# Mutating a helical minibinder against sulfiredoxin

Sulfiredoxin is a eukaryotic enzyme that repairs overoxidized peroxiredoxins. The site considered here spans helices, strands and loops, and mixes hydrophobic, polar and charged groups.

Target sequence: MTESVDNFSIHGNSSKEVYDVPLSAINRPLPSALERSKVDEMKQKLNDPSHDLDLTPIDVHHVRYKDEDYYFAFGGCHRWAAHKELERPTIRAKLIETPPSVINSYLGASSPFKK

Starting 88-residue binder: SLEKEIKKLLRAAKKDIKKQFKKNGLPFDKKAADAFFKQFAFVVYVIAPSVYKDADKANEKIMLKDMRKVFKRNLKKFIAEQKALANQ

Computed backbone of the complex, before any changes:
Amino acid sequence: MTESVDNFSIHGNSSKEVYDVPLSAINRPLPSALERSKVDEMKQKLNDPSHDLDLTPIDVHHVRYKDEDYYFAFGGCHRWAAHKELERPTIRAKLIETPPSVINSYLGASSPFKK
Amino acid sequence: SLEKEIKKLLRAAKKDIKKQFKKNGLPFDKKAADAFFKQFAFVVYVIAPSVYKDADKANEKIMLKDMRKVFKRNLKKFIAEQKALANQ
């Protein structure tokens, strides 16, 4: 039996465009477990002009809510930490258009989009 | 495979939604059920891979367990909302 699950479309989630997103605009509402060696490896790549683009862009969920823009990152904690420690102004990211209701579903009581 | 486990998770979720309508004496609202299911499917297909993609094989089991927790929490809230609408 073909499941209705297989009919789900996530076309907006497969965006191929990469953006430079300000770190200050990104909310990371969930804690992360960091491995120091992984963060240090990524910092070395960021500081090496021949390898700085080797880091995969992080996924950033772009949410419009009451005419405001919100940006959430749930994965990519080591890449994020590397950028923060080097005080970089932006991080390369793929933007994923995400409804507020999905953020509510994932974050539960921690979501800013109550009501 | 992980793909097979995700499909199994989503099929079980769809069955659970229907069962909860019946268990609570609610007429099945297909539009509401489909919208609720799509929100969960988005979490499973879009958010979860980003969160767990740096993981080894153990994290696939953790991901599935965490997604079941998210679903159960949201289903309880969803059914409570459907019961409230039915009493208006």

Each design mutates the best binder so far, called the template. All structures and binding effects are computed estimates that only experiments could confirm.

## K7I and N74V

What happens when the starting binder receives K7I and N74V?

Predicted binding is much weaker. In binder helix 3, N74 hydrogen bonds to the backbone and side chain of target S105, whereas valine can only rest against it. Binder position 7 has no steady contact either way, so the lost amide is the likelier cause.

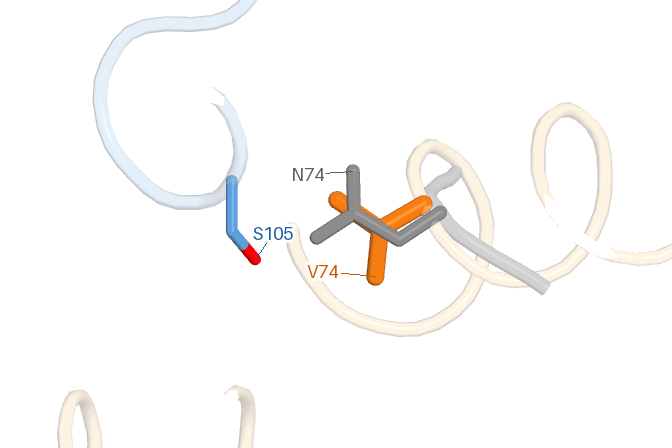
N74V beside target S105, with the old side chain gray, the new one orange and the target blue. The close-ups each come from a single predicted structure, whose polar contacts are dashed; a bond that most other predictions lack is treated as absent in the text.

## R11K and N74D

How does the pair R11K and N74D fare?

It makes predicted binding far weaker, and the binder cannot be placed reliably. Binder R11 had no steady contact. Aspartate cannot donate hydrogen bonds as N74 does, which may matter at target S105, though neither mutation is isolated.

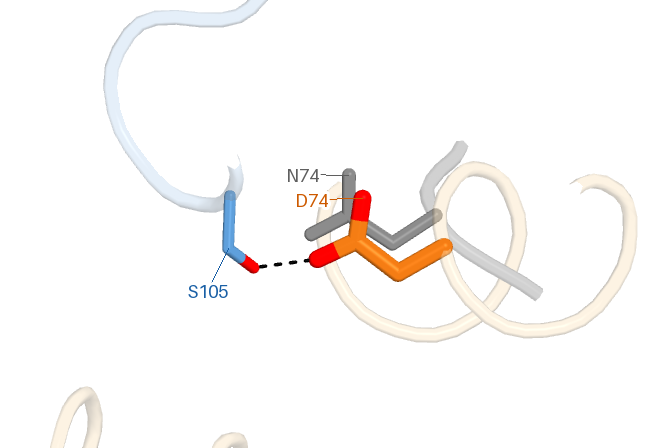
N74D beside target S105.

## A41M

What does A41M do in binder helix 2?

Predicted binding is essentially unchanged. Methionine reaches target F8, which alanine did not, and binder F42 picks up target I10. These hydrophobic contacts apparently add little, and the template stays.

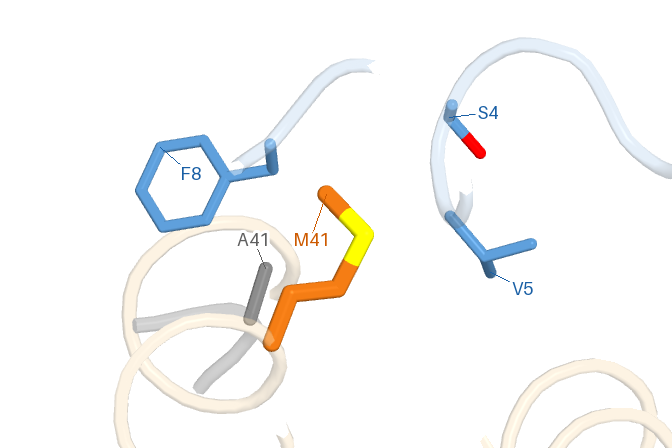
A41M with target S4, V5 and F8.

## R73H

What follows from R73H in binder helix 3?

Much weaker predicted binding follows, with no dependable model of the complex. Arginine hydrogen bonds to the backbone of target S105 and Y106, and histidine is probably too short to replace it.

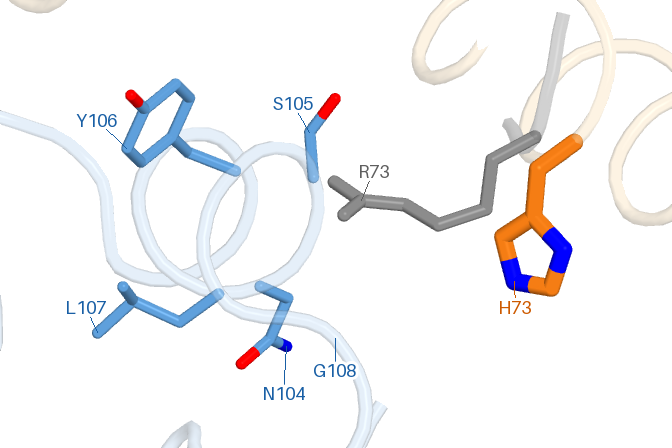
R73H with target N104 through G108.

## L10Y and N74T

How do L10Y and N74T compare with the template?

They give far weaker predicted binding and an uncertain placement. Binder L10 had no steady contact. Threonine is polar but shorter than asparagine and may miss target S105. All three N74 replacements point the same way, although each has a companion mutation.

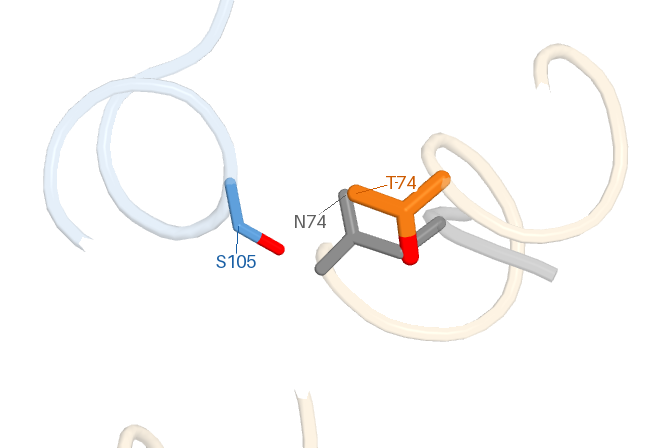
N74T beside target S105.

## Q39E and I47F

What comes of Q39E and I47F, both in binder helix 2?

Predicted binding is weaker. Glutamine lay against target S101, while glutamate only grazes S105. Phenylalanine keeps isoleucine's contacts with target F74 and Y106 and adds H61 and V102, but the binder shifts and loses packing at target I96, T98 and S105. The ring may be too bulky, or the new charge may be responsible.

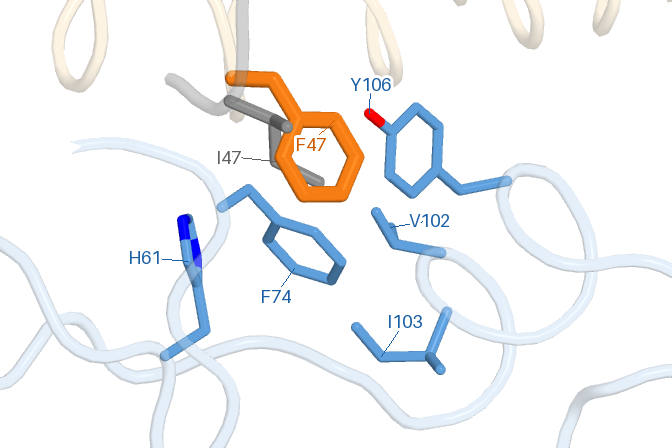
I47F among target H61, F74, V102, I103 and Y106.

## F42V and N59Q

Which way do F42V and N59Q move the prediction?

Predicted binding is much stronger. In binder helix 2, F42 lay against target T98, P99 and V102; valine meets target F8 instead, and the binder shifts. In helix 3, N59 had no steady partner, but the longer glutamine hydrogen bonds to the backbone of target P31 and A33 and touches S32 and C77.

Binder Q39 also gains a hydrogen bond to target S105, while binder N74 loses its bond to that side chain. The new loop anchor and the smaller residue 42 could both help, so neither gets sole credit. This design becomes the template.

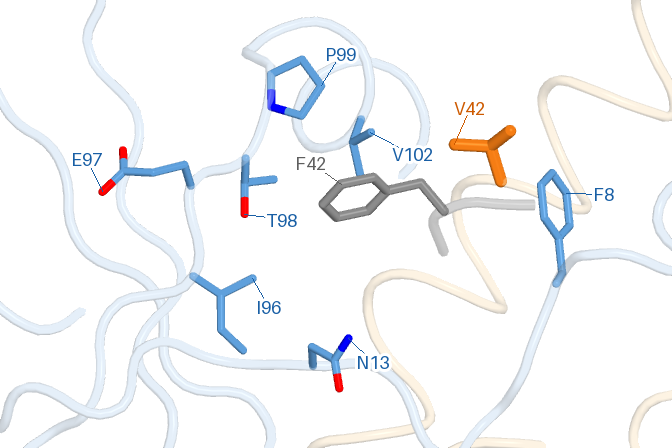
F42V with target F8, N13, I96 through P99, and V102.

## E3M

What is the effect of E3M in binder helix 1?

The design is predicted to bind more weakly. Glutamate rested against target I10, whereas methionine finds no lasting partner. Binder V46 also loses its backbone hydrogen bond to target H61, which bonds to binder S50 instead, so the cost may be indirect.

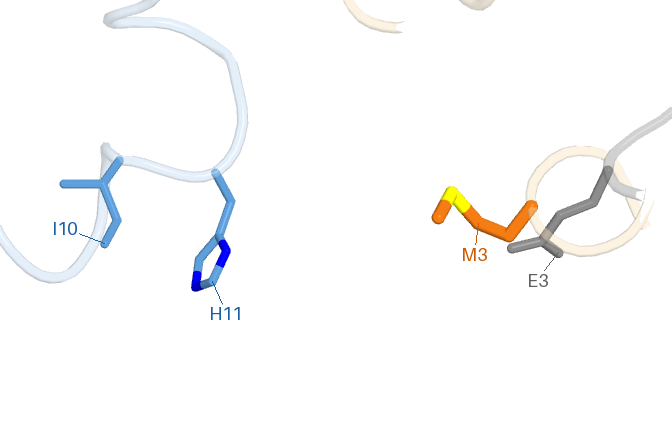
E3M near target I10 and H11.

## V46W and I47Y

How does binder helix 2 respond to V46W and I47Y?

Predicted binding becomes far weaker, and no reliable arrangement emerges. Valine fitted against target V102, and isoleucine against target F74 and Y106. Two large aromatic side chains plausibly overcrowd this surface.

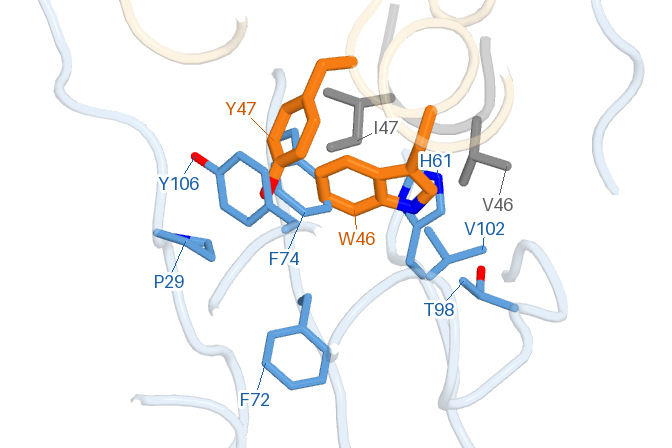
V46W and I47Y laid onto the template's pose, with target residues including H61, F74, V102 and Y106.

## Q39F and K53A

What results from combining Q39F with K53A?

The result is much weaker predicted binding. Phenylalanine touches target S101, V102 and S105 but cannot keep glutamine's hydrogen bond to S105. Alanine gives up lysine's salt bridge with target D59. Either polar loss could account for the drop.

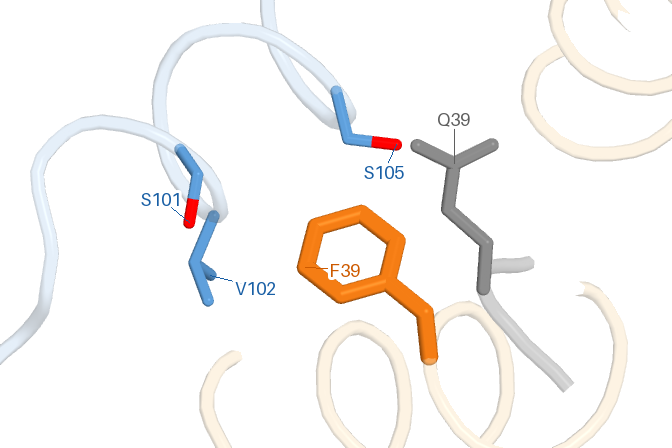
Q39F with target S101, V102 and S105.

## K30R and R73M

Where do K30R and R73M leave the design?

They leave predicted binding far weaker. Binder position 30 trades target M1 for T2. Methionine at 73 is long but has no side-chain donor, so it only brushes target S105 and G108 where arginine bonded to the backbone. Given R73H, that loss is the likelier cause.

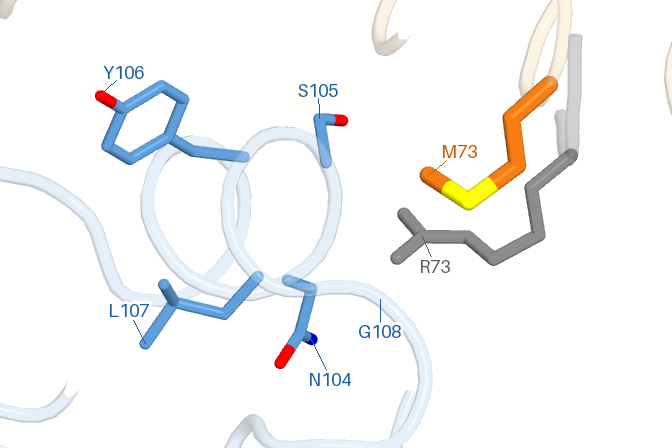
R73M with target N104 through G108.

## E3A and K14N

What do E3A and K14N do in binder helix 1?

They weaken predicted binding. Alanine loses glutamate's contact with target I10, and the binder shifts, shedding contacts with target F8 and S9. Binder position 14 has no steady partner before or after. As with E3M, losing glutamate may disturb how the binder sits.

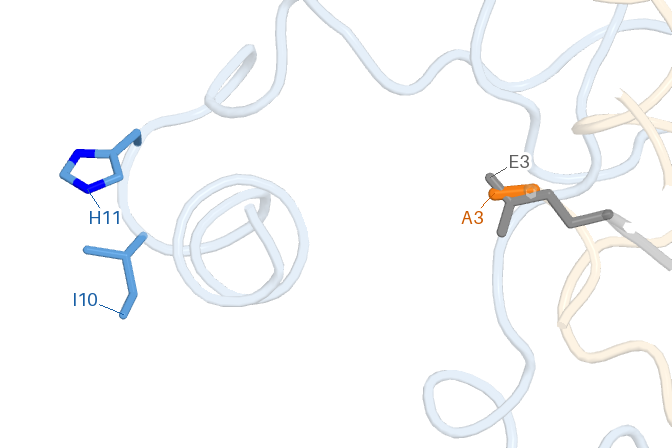
E3A near target I10 and H11.

## I47F and Q59E

How does I47F fare alongside Q59E?

Binding is predicted to be much weaker. Glutamate exchanges glutamine's bonds to target P31 and A33 for backbone bonds to G76, C77 and H78 and a salt bridge with R79. Phenylalanine again touches more of the target than isoleucine. Yet the binder shifts, and its K53 and D54 lose their salt bridges. The new contacts seem not to repay that disruption, which either mutation could cause.

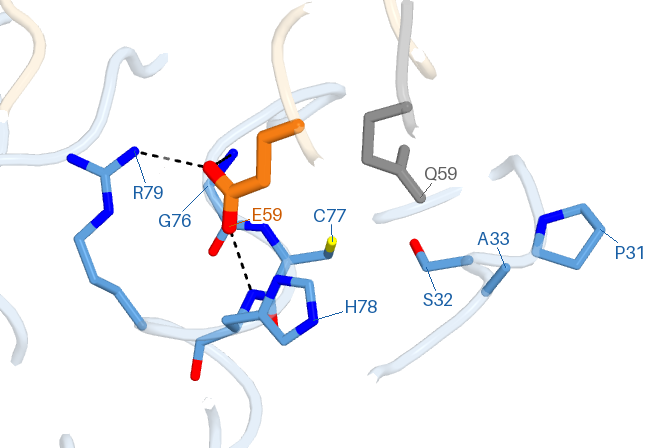
Q59E with target P31 through A33 and G76 through R79.

## I62L

What happens with I62L in binder helix 3?

Predicted binding is weaker. Isoleucine nestles against target L30, P31 and A33, while leucine keeps no steady contact. The two are the same size, so the branching pattern probably matters.

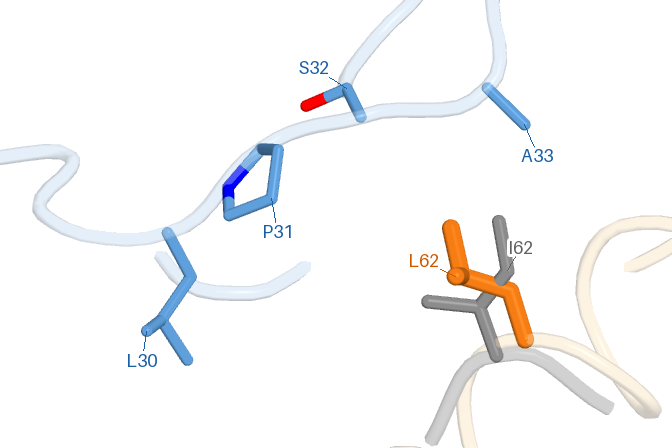
I62L beside target L30 through A33.

## Y52E

What does Y52E bring to binder helix 2?

It brings stronger predicted binding. Tyrosine touched target I10 and H11, and glutamate has no lasting partner, so the contacts do not explain the gain. Y52E joins F42V and N59Q in the template.

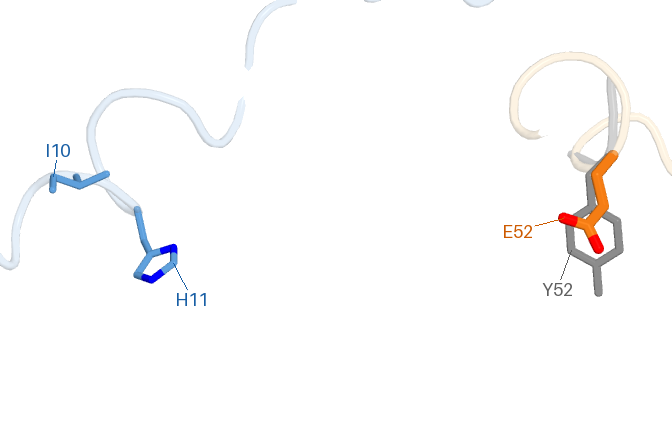
Y52E near target I10 and H11.

## S50F and Q59L

How do S50F and Q59L affect this template?

Predicted binding comes out weaker. Phenylalanine spreads over target G12, D59, H61 and I96 but lacks serine's hydrogen bond to D59. Leucine touches target C77 without glutamine's bonds to the P31 and A33 backbone. Hydrophobic contact appears a poor substitute at one or both positions.

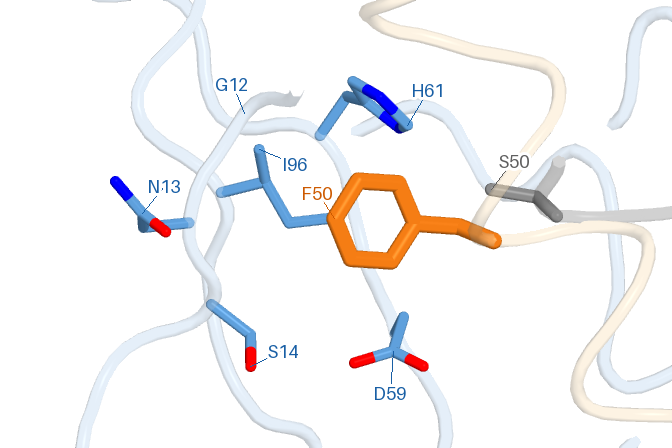
S50F with target G12 through S14, D59, H61 and I96.

## R73H on the updated template

What does R73H do in this new setting?

It gives weaker predicted binding. Arginine here bonds to the backbone of target S105, Y106 and L107, while histidine holds no steady contact. Binder D66 and M67 also lose packing against target Y106, suggesting that arginine helps seat helix 3.

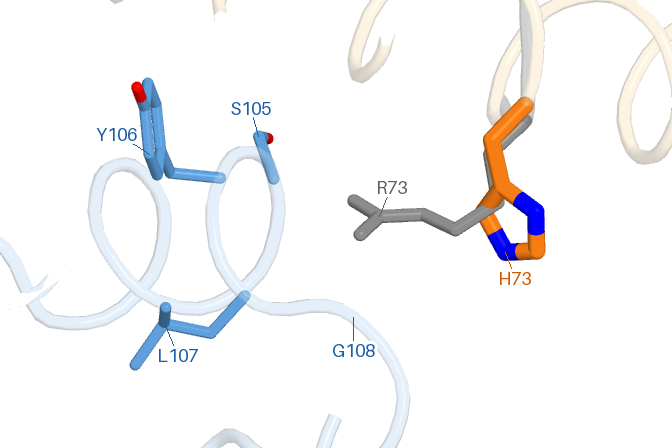
R73H with target S105 through G108.

## D54W

What is the outcome of D54W in binder helix 2?

Predicted binding is far weaker. Aspartate hydrogen bonds to the backbone of target G76 and pairs with the positive R79, which the neutral tryptophan merely skims. Binder K53 also loses its salt bridge with target D59, so the damage seems to spread.

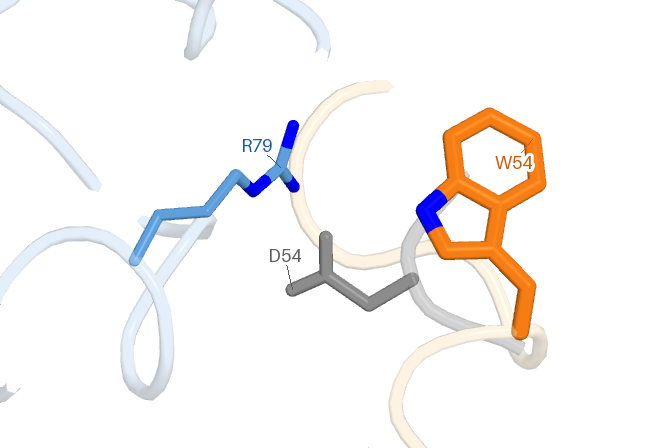
D54W beside target R79, with the old binder laid onto the new pose.

## What the predictions favor

The best design carries F42V, N59Q and Y52E, and its predicted binding is much stronger than the starting binder's, with a confidently modelled interface.

Its sequence: SLEKEIKKLLRAAKKDIKKQFKKNGLPFDKKAADAFFKQFAVVVYVIAPSVEKDADKAQEKIMLKDMRKVFKRNLKKFIAEQKALANQ

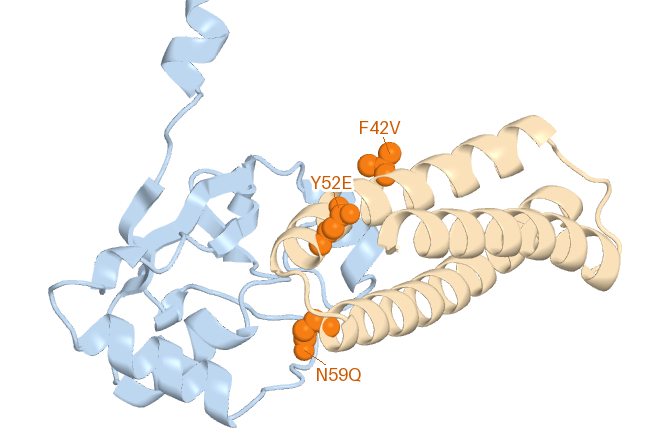
The final complex, with the target pale blue, the binder pale orange and side chains that differ from the start as orange spheres.

On binder helix 2, the predictions favor compact hydrophobic side chains at V43, V46, I47 and V51, covering target F74, V102 and Y106. Polar partners flank them: binder Q39 for target S105, binder S50 and K53 for target D59, and the acidic binder D54 for target G76 and R79. Glutamate is preferred to tyrosine at binder position 52, for unclear reasons.

On helix 3, they favor hydrogen-bond donors that reach the target's backbone: R73 and probably N74 near target S105, and Q59, which arrived together with V42, at target P31 and A33. Binder I62 supplies a branched fit to that same loop, while binder D66, M67 and V70 surround target Y106.

The predictions argue against removing these donors and salt bridges, replacing binder E3, or putting aromatic bulk at binder positions 39, 46, 47, 50 and 54, although of those five only 54 was changed alone.